The target was the periplasmic heavy metal sensor from Verrucomicrobiota.

Target sequence: MKKSLLFALALGAALACSPSTQAQEKKEGRGRQTVEERMKQLSEALKLTDEQKAKLEPILKEEGEKLRAIFGDANASREEKGKKMQEARKDIAAKVKAVLTPEQAEKYEKLQAEIAAKRKKQ

Starting binder sequence: SFELEKLAERIAEMAKQGKLTNPEEGITVIMEDPTIDIDYAEERGGKLEVFFYVYNDYETYFLYAEVDKNGNVRVKAILEQ

Co-folded model of the target and the binder:
Amino acid sequence: MKKSLLFALALGAALACSPSTQAQEKKEGRGRQTVEERMKQLSEALKLTDEQKAKLEPILKEEGEKLRAIFGDANASREEKGKKMQEARKDIAAKVKAVLTPEQAEKYEKLQAEIAAKRKKQ
Amino acid sequence: SFELEKLAERIAEMAKQGKLTNPEEGITVIMEDPTIDIDYAEERGGKLEVFFYVYNDYETYFLYAEVDKNGNVRVKAILEQ
Repeated sequence: MKKSLLFALALGAALACSPSTQAQEKKEGRGRQTVEERMKQLSEALKLTDEQKAKLEPILKEEGEKLRAIFGDANASREEKGKKMQEARKDIAAKVKAVLTPEQAEKYEKLQAEIAAKRKKQ
Repeated sequence: SFELEKLAERIAEMAKQGKLTNPEEGITVIMEDPTIDIDYAEERGGKLEVFFYVYNDYETYFLYAEVDKNGNVRVKAILEQ
């Protein structure tokens, strides 16, 4: 766990284990914490405006809904689910980038690439 | 969060011990030196739905599990990596 480097700043990955991002975090009851924690991490990394946060919130919720729908499809093979996951992530990334400035979008892409690289075997 | 960090540690131990399985769904993940990367989690229906990667230098899996109020982890689905 501690040596795991799961702390690359992808939207979701930094939620669990980034000690440096814990310095001033508010912690409260745990209902739908992942979207809120993802938004906080993304906002800190990209310096999001309040307007951008409002536009991104439904997009981040949509990602969770897509994950649930993909895993819940009993008729799809594991390979088909993997393909749908890849497509869903591309769709979500495109929607996120549409809310961002070009500078923010470039940083976002670098963060996503770092996470993807850490998750790959080879 | 602290609760997600503890959950990740527990899942890693399960992967090392060969307990990250679901025979009814044909799922078996056993892994040395696993890293857990929780991608999305949400509490629904009195349980926590967790979508996560488990990986090391050799292999990667993306899994769905449910965690009940007692902290018991049930692996429910797996994607081809």

All structures and outcomes here were computed predictions, with none tested in the lab.

## Variant 1: L79Y

With L79Y, in strand 6, the binder was predicted to bind more weakly than the starting design. Binder Leu79 had nestled among target Phe71, Lys81, Gly82 and Met85, while the tyrosine variant could not be placed reliably. A longer ring with a polar tip may have fitted this largely nonpolar patch poorly.

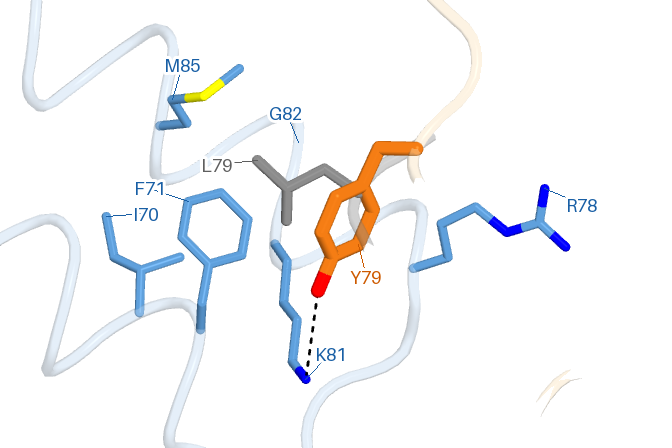
L79Y beside target Phe71, Lys81, Gly82 and Met85, with the old side chain gray, the new one orange and target residues blue. Each close-up shows one of several predicted models, with close polar atoms joined by dashes; the discussion ignores those that don't recur across predictions.

## Variant 2: D37A

Predicted affinity decreased sharply with D37A, in strand 3. Binder Asp37 had formed a salt bridge with target Arg119, which alanine cannot make. Losing it was a possible cause, but the variant gave no dependable complex in which to check.

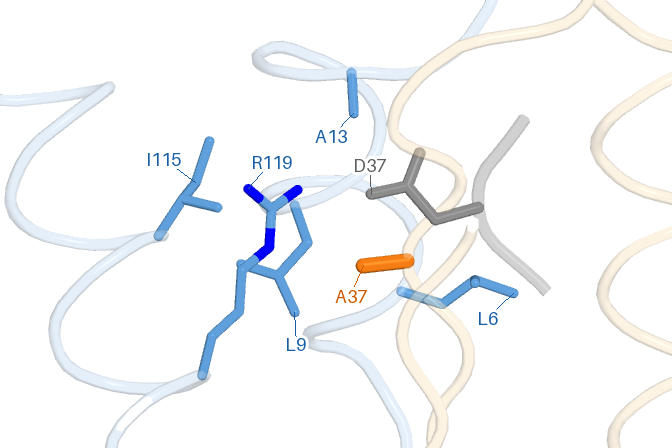
D37A, with target residues including Ile115 and Arg119.

## Variant 3: I27Q, Y53L, F62M, I78A

The strand edits I27Q, Y53L, F62M and I78A together were predicted to make binding much weaker. Binder Tyr53 had hydrogen-bonded to target Arg89 and leaned on Arg119, while binder Phe62 had covered target Leu67, Phe71 and Met85. Target Arg78 had met binder Ile78 and, faintly, Ile27.

The new binding geometry was uncertain. Removing aromatic rings from the sheet's face plausibly hurt, though no edit could be singled out.

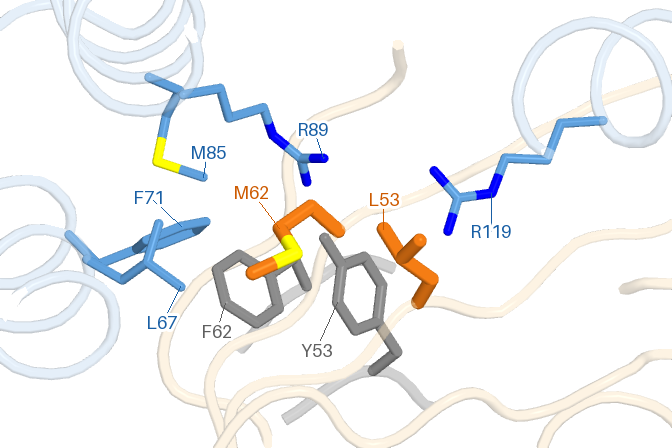
F62M and Y53L with target Leu67, Phe71, Met85, Arg89 and Arg119.

## Variant 4: Y40S

Y40S, in strand 3, brought a large decrease in predicted affinity. The ring of binder Tyr40 had lain against target Gly64 and Leu67, and no convincing arrangement emerged without it. Glycine leaves room on a helix surface for a large side chain, and serine was probably too short to fill that space.

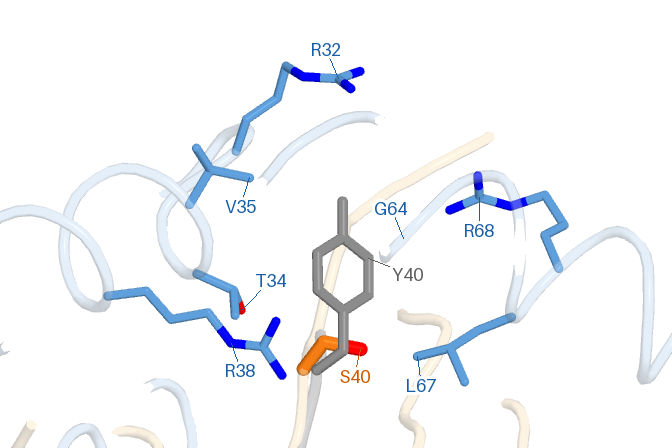
Y40S laid onto the earlier design's pose, with target residues including Val35, Gly64 and Leu67.

## Variant 5: L4H, Y40W, E43L, E80S

The variant carrying L4H, Y40W, E43L and E80S was predicted to bind more weakly. Binder Trp40 reached further than tyrosine, adding target Thr34, Val35, Arg38 and Glu63. Binder position 4, in helix 1, stayed off the interface, and position 43, in strand 3, stayed marginal.

In strand 6, binder Ser80 lost the glutamate's contacts with target Arg78 and Glu79, including a hydrogen bond between backbones. The binder moved, and its Glu25 and Gly26 also lost backbone hydrogen bonds to target Arg78. These losses may have outweighed the larger ring's contacts.

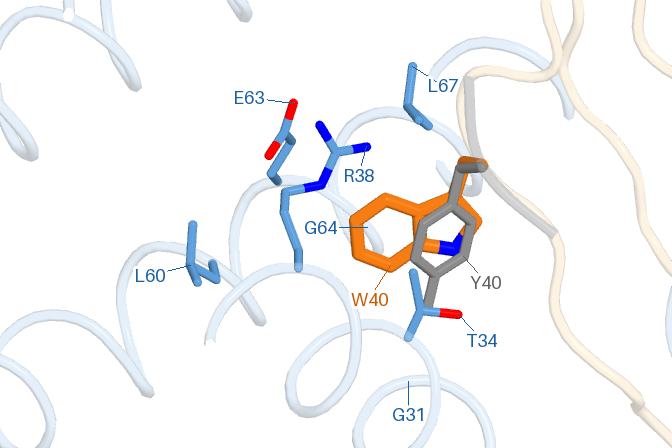
Y40W with target residues including Thr34, Arg38, Gly64 and Leu67, the old binder laid onto the new pose.

## Variant 6: E3K, E5D, R44E, F62Q

Combining E3K and E5D in helix 1 with R44E and F62Q in the sheet greatly decreased predicted affinity. Binder Glu3 had only grazed target Arg30, and binder Glu5 had no regular partner. Binder Arg44 had rested against target Arg68, so reversing its charge looked helpful on paper. However, F62Q put a polar amide where a ring had met target Leu67, Phe71 and Met85. That was a plausible cost, although no trustworthy structure emerged and the edits were not separated.

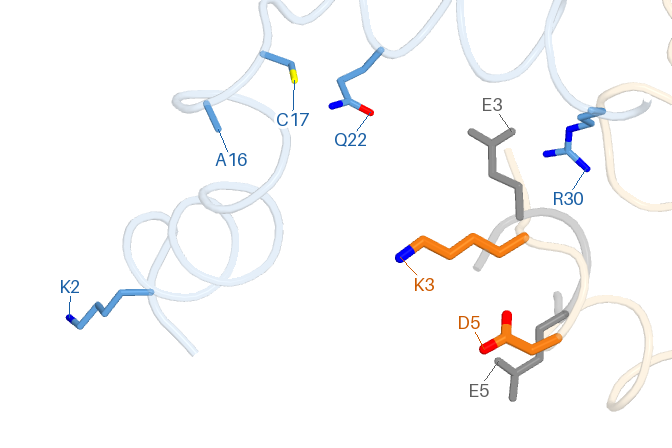
E5D and E3K, with target residues including Gln22 and Arg30.

## Variant 7: E5Q

E5Q left predicted affinity about the same, and the starting design remained the running best. The binder settled differently, but neither side chain at this helix 1 position engaged the target consistently, which probably made its charge unimportant.

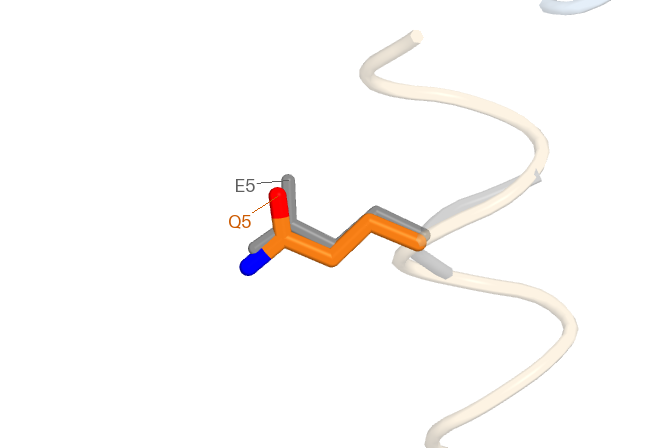
E5Q with the old binder laid onto the new pose and no target residue near enough to draw.

## Variant 8: A77S

With A77S, in strand 6, the binder was predicted to bind much more tightly, and this variant became the running best. Binder Ala77 had sat against target Phe71, whereas serine only brushed Phe71 and Lys81. The binder also repositioned around target Arg78, which gained contact with binder Ile27 and Leu79 while losing binder Ile78 and the backbone hydrogen bonds from Glu25 and Gly26.

A small hydroxyl could suit the boundary between a nonpolar patch and a lysine, but the local contacts did not explain so large a gain.

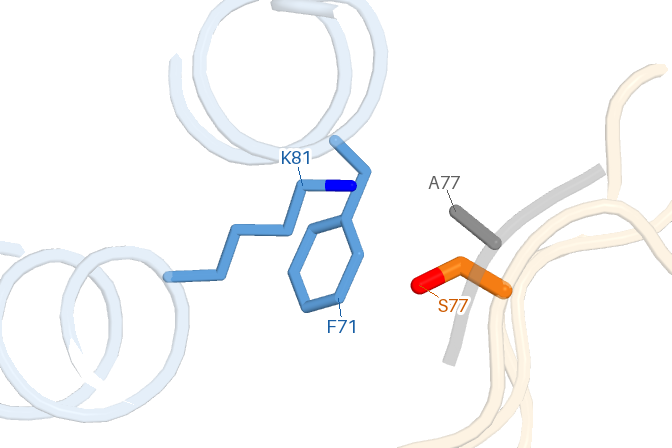
A77S beside target Phe71 and Lys81.

## Variant 9: L79M

Predicted affinity decreased when L79M was added to the new running best. Binder Met79 kept the leucine's contacts with target Phe71 and Gly82 but lost Arg78 as the complex rearranged. Taken with L79Y, this suggested that the site preferred leucine's compact, branched shape to either a flexible chain or a ring.

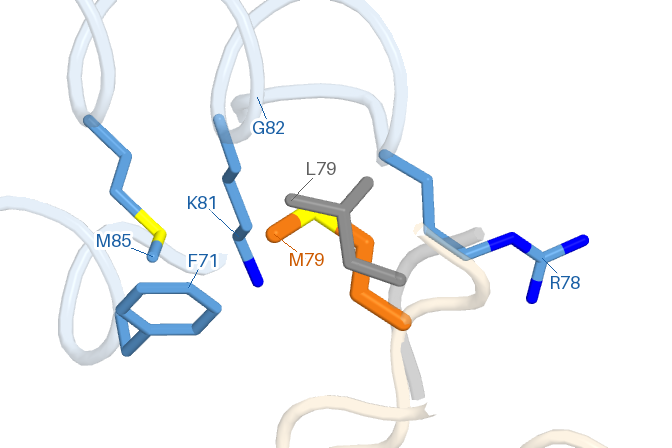
L79M among target Phe71, Arg78, Lys81, Gly82 and Met85.

## Variant 10: E25Q

The loop edit E25Q made no appreciable difference to predicted affinity and was not kept. Binder Glu25 had lain along target Arg78, and glutamine only skimmed it in the adjusted complex. The glutamate had formed no salt bridge there, which may be why its charge was dispensable.

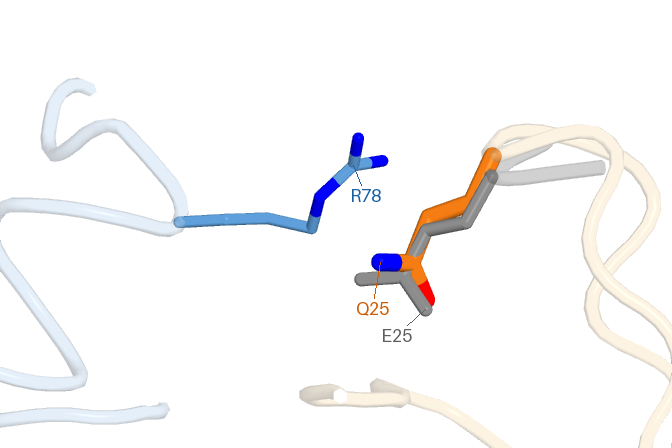
E25Q next to target Arg78.

## Variant 11: E3W, E5D, Y58K, F62Y

Together, E3W, E5D, Y58K and F62Y increased predicted affinity, and all were carried into the running best. Where binder Glu3 had lacked a stable partner, Trp3 lay across target Arg32, Gln33 and Thr34. In strand 5, binder Tyr62 kept target Phe71 and Met85, gave up Leu67 and added a hydrogen bond to Arg89. Binder Asp5 stayed clear, and binder Lys58 just reached target Lys121.

With the binder reseated, its Leu4 met target Thr34 and Glu37, and its Ile38 backbone hydrogen-bonded to target Arg38. The broad indole and the new hydroxyl were the likeliest contributors, but neither was tried alone.

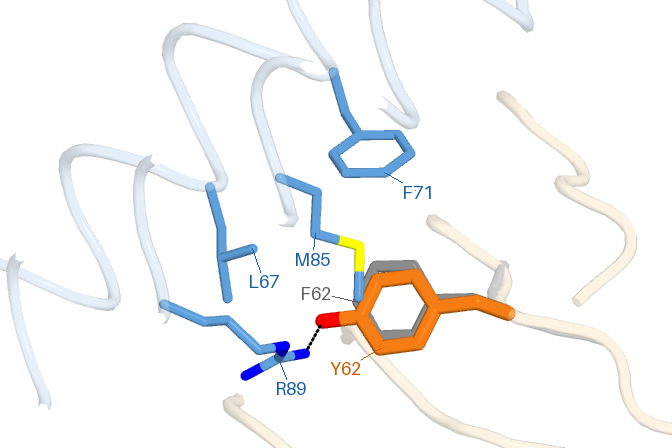
F62Y with target Leu67, Phe71, Met85 and Arg89.

## Variant 12: W3D, E24P, K58Y, Y62F

The variant with W3D, E24P, K58Y and Y62F was predicted to bind far more weakly. It removed the binder's indole from target Arg32, Gln33 and Thr34, along with the hydroxyl that had bonded to target Arg89, and its placement was unresolved. Binder Tyr58 and Phe62 had been tolerated earlier, so suspicion fell more on Asp3 or on Pro24, which might have strained a loop outside the interface.

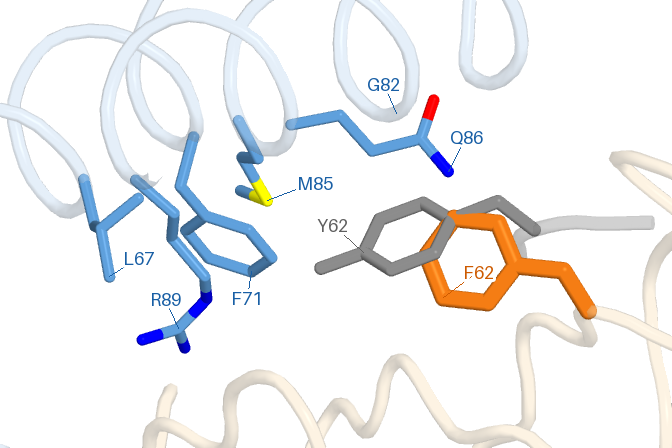
Y62F with target residues including Phe71, Met85 and Arg89.

## Variant 13: E25Y

E25Y decreased predicted affinity. Binder Glu25 had rested on target Arg78, and Tyr25 hydrogen-bonded to it through the backbone instead. The binder's helix also changed its contacts: Ser1 gained hydrogen bonds to target Glu37, but binder Leu4 lost that residue and binder Trp3 lost target Arg32 and Thr34. The cost seemed to arise away from the edited loop.

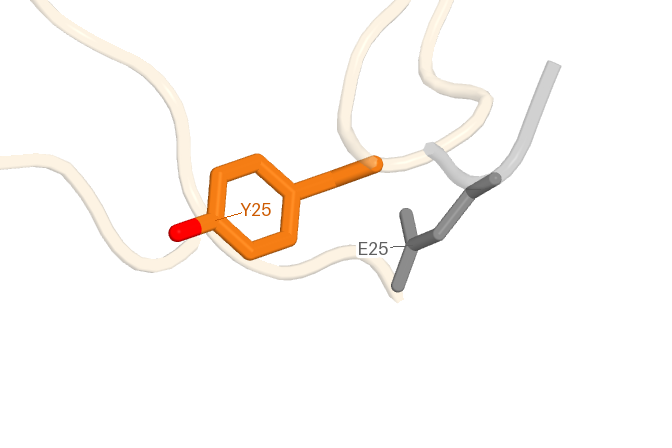
E25Y with the old binder laid onto the new pose and no target residue within drawing range.

## Variant 14: E59L

Weaker binding was predicted for E59L, in strand 5. Both side chains had only fleeting contact with target Lys121, so the site itself offered no explanation. Elsewhere, binder Asp39 gained a salt bridge to target Arg38 and binder Leu48 met target Arg30. Perhaps more importantly, binder Trp3 left target Arg32, and backbone hydrogen bonds were lost from binder Ile38 to target Arg38 and from binder Ala41 to target Thr34.

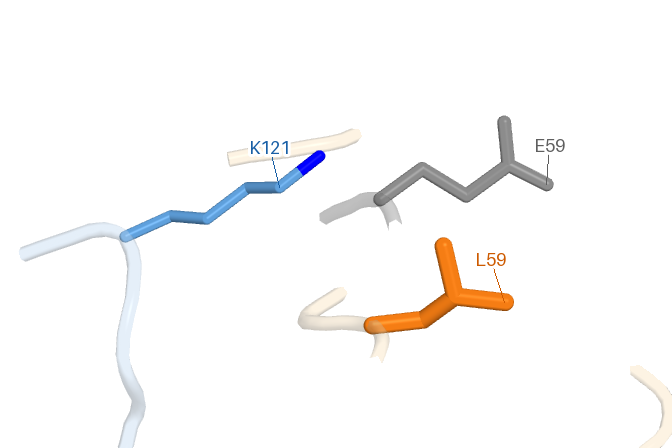
E59L near target Lys121.

## Variant 15: W3N, E43D, Y53D, D57Y

Predicted affinity decreased steeply with W3N, E43D, Y53D and D57Y. Binder Glu43 had held target Arg32 through a salt bridge and hydrogen bonds, including backbone pairing, whereas the shorter aspartate merely grazed target Arg30 and Gly31. Binder Asn3 lost the tryptophan's contacts, and neighbouring Leu4 left target Thr34 and Glu37.

Binder Asp53 formed a salt bridge with target Arg119 but no longer bonded to Arg89, and binder Tyr57, in a loop, remained peripheral. The loosened hold around target Arg32 probably mattered, though the blame could not be divided among the edits.

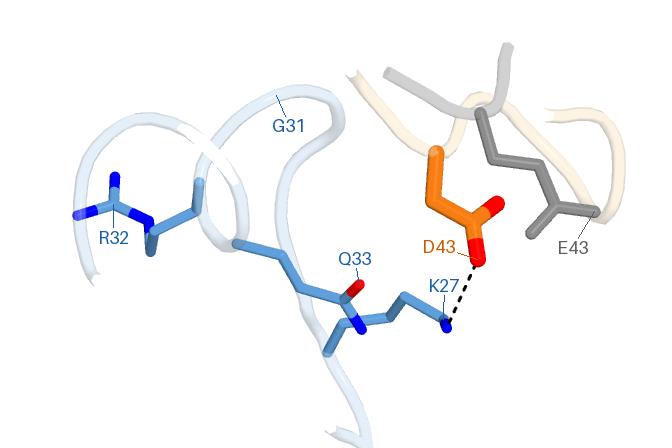
E43D with target Lys27, Gly31, Arg32 and Gln33.

## Variant 16: D37K

The D37K variant was predicted to bind about as tightly as the running best and was not adopted. Binder Lys37 lost the salt bridge to target Arg119 and found no replacement. Backbone hydrogen bonds from binder Ile38 and Asp39 to target Arg38 also disappeared.

This argued against blaming D37A on the salt bridge alone. The broader interface may by now have compensated, or alanine may have had a separate cost, but the contacts did not settle it.

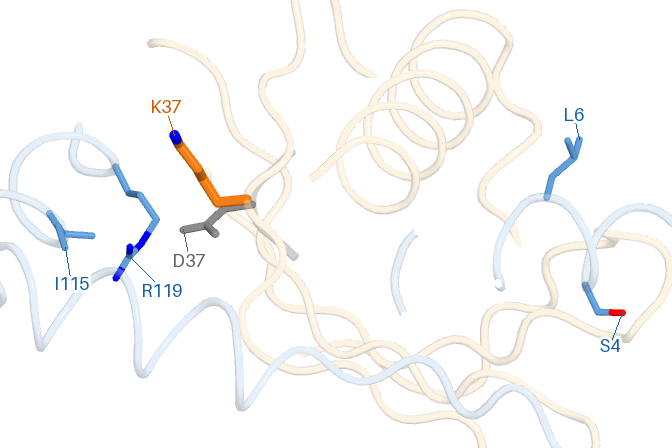
D37K with target residues including Ile115 and Arg119.

## Variant 17: L4T, Y40W, Y55H, Y62W

Much weaker binding was predicted for L4T, Y40W, Y55H and Y62W together. Binder Trp40 added target Arg38, Leu60 and Leu67, and binder Trp62 touched target Leu67 and Arg89 but lacked the tyrosine's hydrogen bond. Binder Thr4 traded target Thr34 and Glu37 for Gln33, binder His55 lost target Lys118, and binder Trp3 slipped off target Arg32 and Thr34.

The bulkier rings may have displaced the binder, or the smaller residues may have loosened it. As in variant 5, wider contact at position 40 did not rescue the combination.

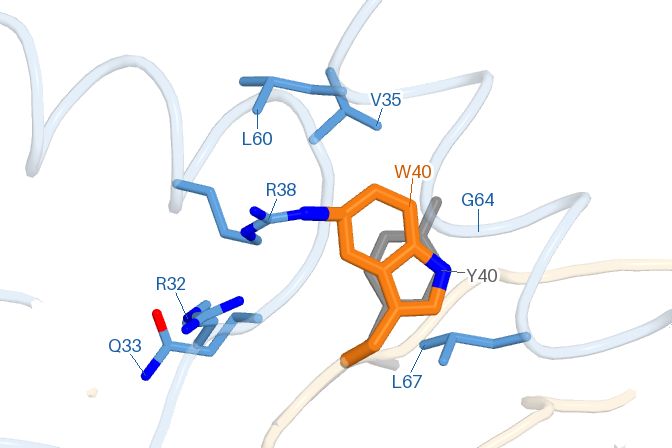
Y40W with target residues including Val35, Arg38, Leu60 and Leu67, the old binder laid onto the new pose.

## Variant 18: I36R, E42A, K58R, I78M

I36R, E42A, K58R and I78M produced a large decrease in predicted affinity. Binder positions 36, 58 and 78 had little or no target contact before or after. In strand 3, binder Glu42 had touched target Gln33 and paired with Arg68, despite sitting near the like-charged Glu65. Alanine removed both the repulsion and the salt bridge, making it the most visible suspect, although binder Trp3 also lost target Thr34 and binder Ile27 lost target Arg78.

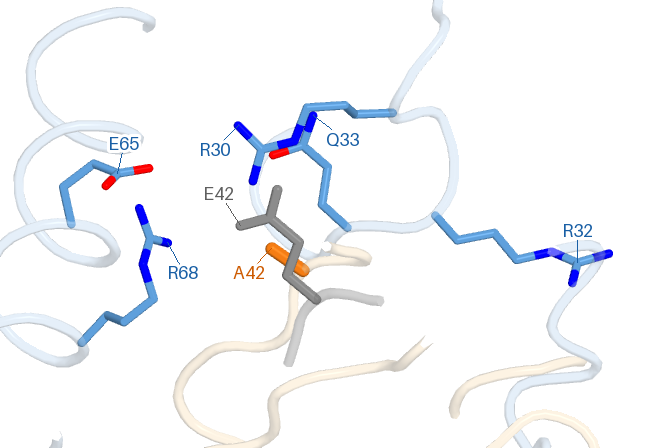
E42A with target residues including Gln33, Glu65 and Arg68.

## Variant 19: Y55D

With Y55D, in strand 4, the binder was predicted to bind far more weakly. Binder Tyr55 had spanned target Lys118 and Arg119, while aspartate touched only Arg119 and formed no salt bridge. Further away, binder Trp3 and Leu4 both left target Thr34. The long lysine and arginine side chains apparently gained more from a ring to lie against than from an opposite charge.

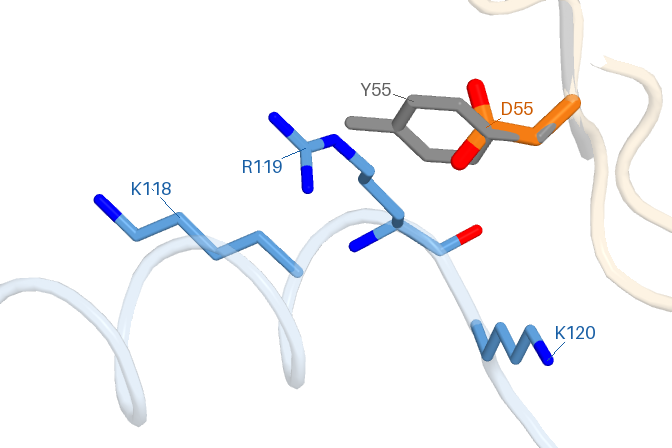
Y55D with target Lys118, Arg119 and Lys120, the old binder laid onto the new pose.

## The final design

Variant 11 was the overall best, carrying E3W, E5D, Y58K, F62Y and A77S. Its interface was modelled with confidence, and it was predicted to bind much more tightly than the start.

Final binder sequence: SFWLDKLAERIAEMAKQGKLTNPEEGITVIMEDPTIDIDYAEERGGKLEVFFYVYNDKETYYLYAEVDKNGNVRVKSILEQ

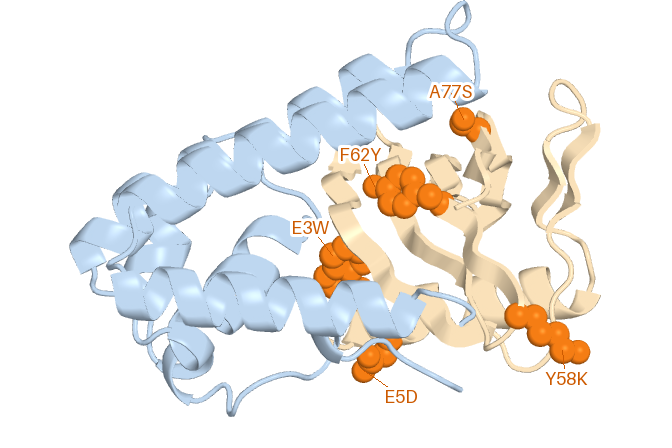
The whole final complex, with the target pale blue, the binder pale orange and the side chains that differ from the start as orange spheres.

## What the predictions favored

The predictions favored a sheet presenting aromatic and branched side chains to target Leu67, Phe71 and Met85, a patch covered by binder Phe51, Tyr62, Tyr64 and Leu79. At its edge, binder Ser77 gave the only gain traceable to a single edit, and it hydrogen-bonded to target Lys81 in the final complex. Single edits also supported keeping leucine at binder position 79 and tyrosines at 40 and 55, the former over target Gly64 and the latter along Lys118 and Arg119.

The target's arginines were met by acids and hydroxyls: binder Glu43 for target Arg32, binder Glu42 and Glu49 for target Arg68, and binder Asp39, Tyr53 and Tyr62 for target Arg89. Large nonpolar residues at binder positions 3 and 4 extended the interface around target Thr34. These preferences rested on modelled contacts and combined edits, so they were less certain.

The predictions argued against replacing interface rings with small polar residues, swapping out binder Leu79, or accepting extra local contact while binder Trp3 lost its seat. Changing the charge at binder positions 5 and 25 with glutamine, or at 37 with lysine, offered no predicted benefit.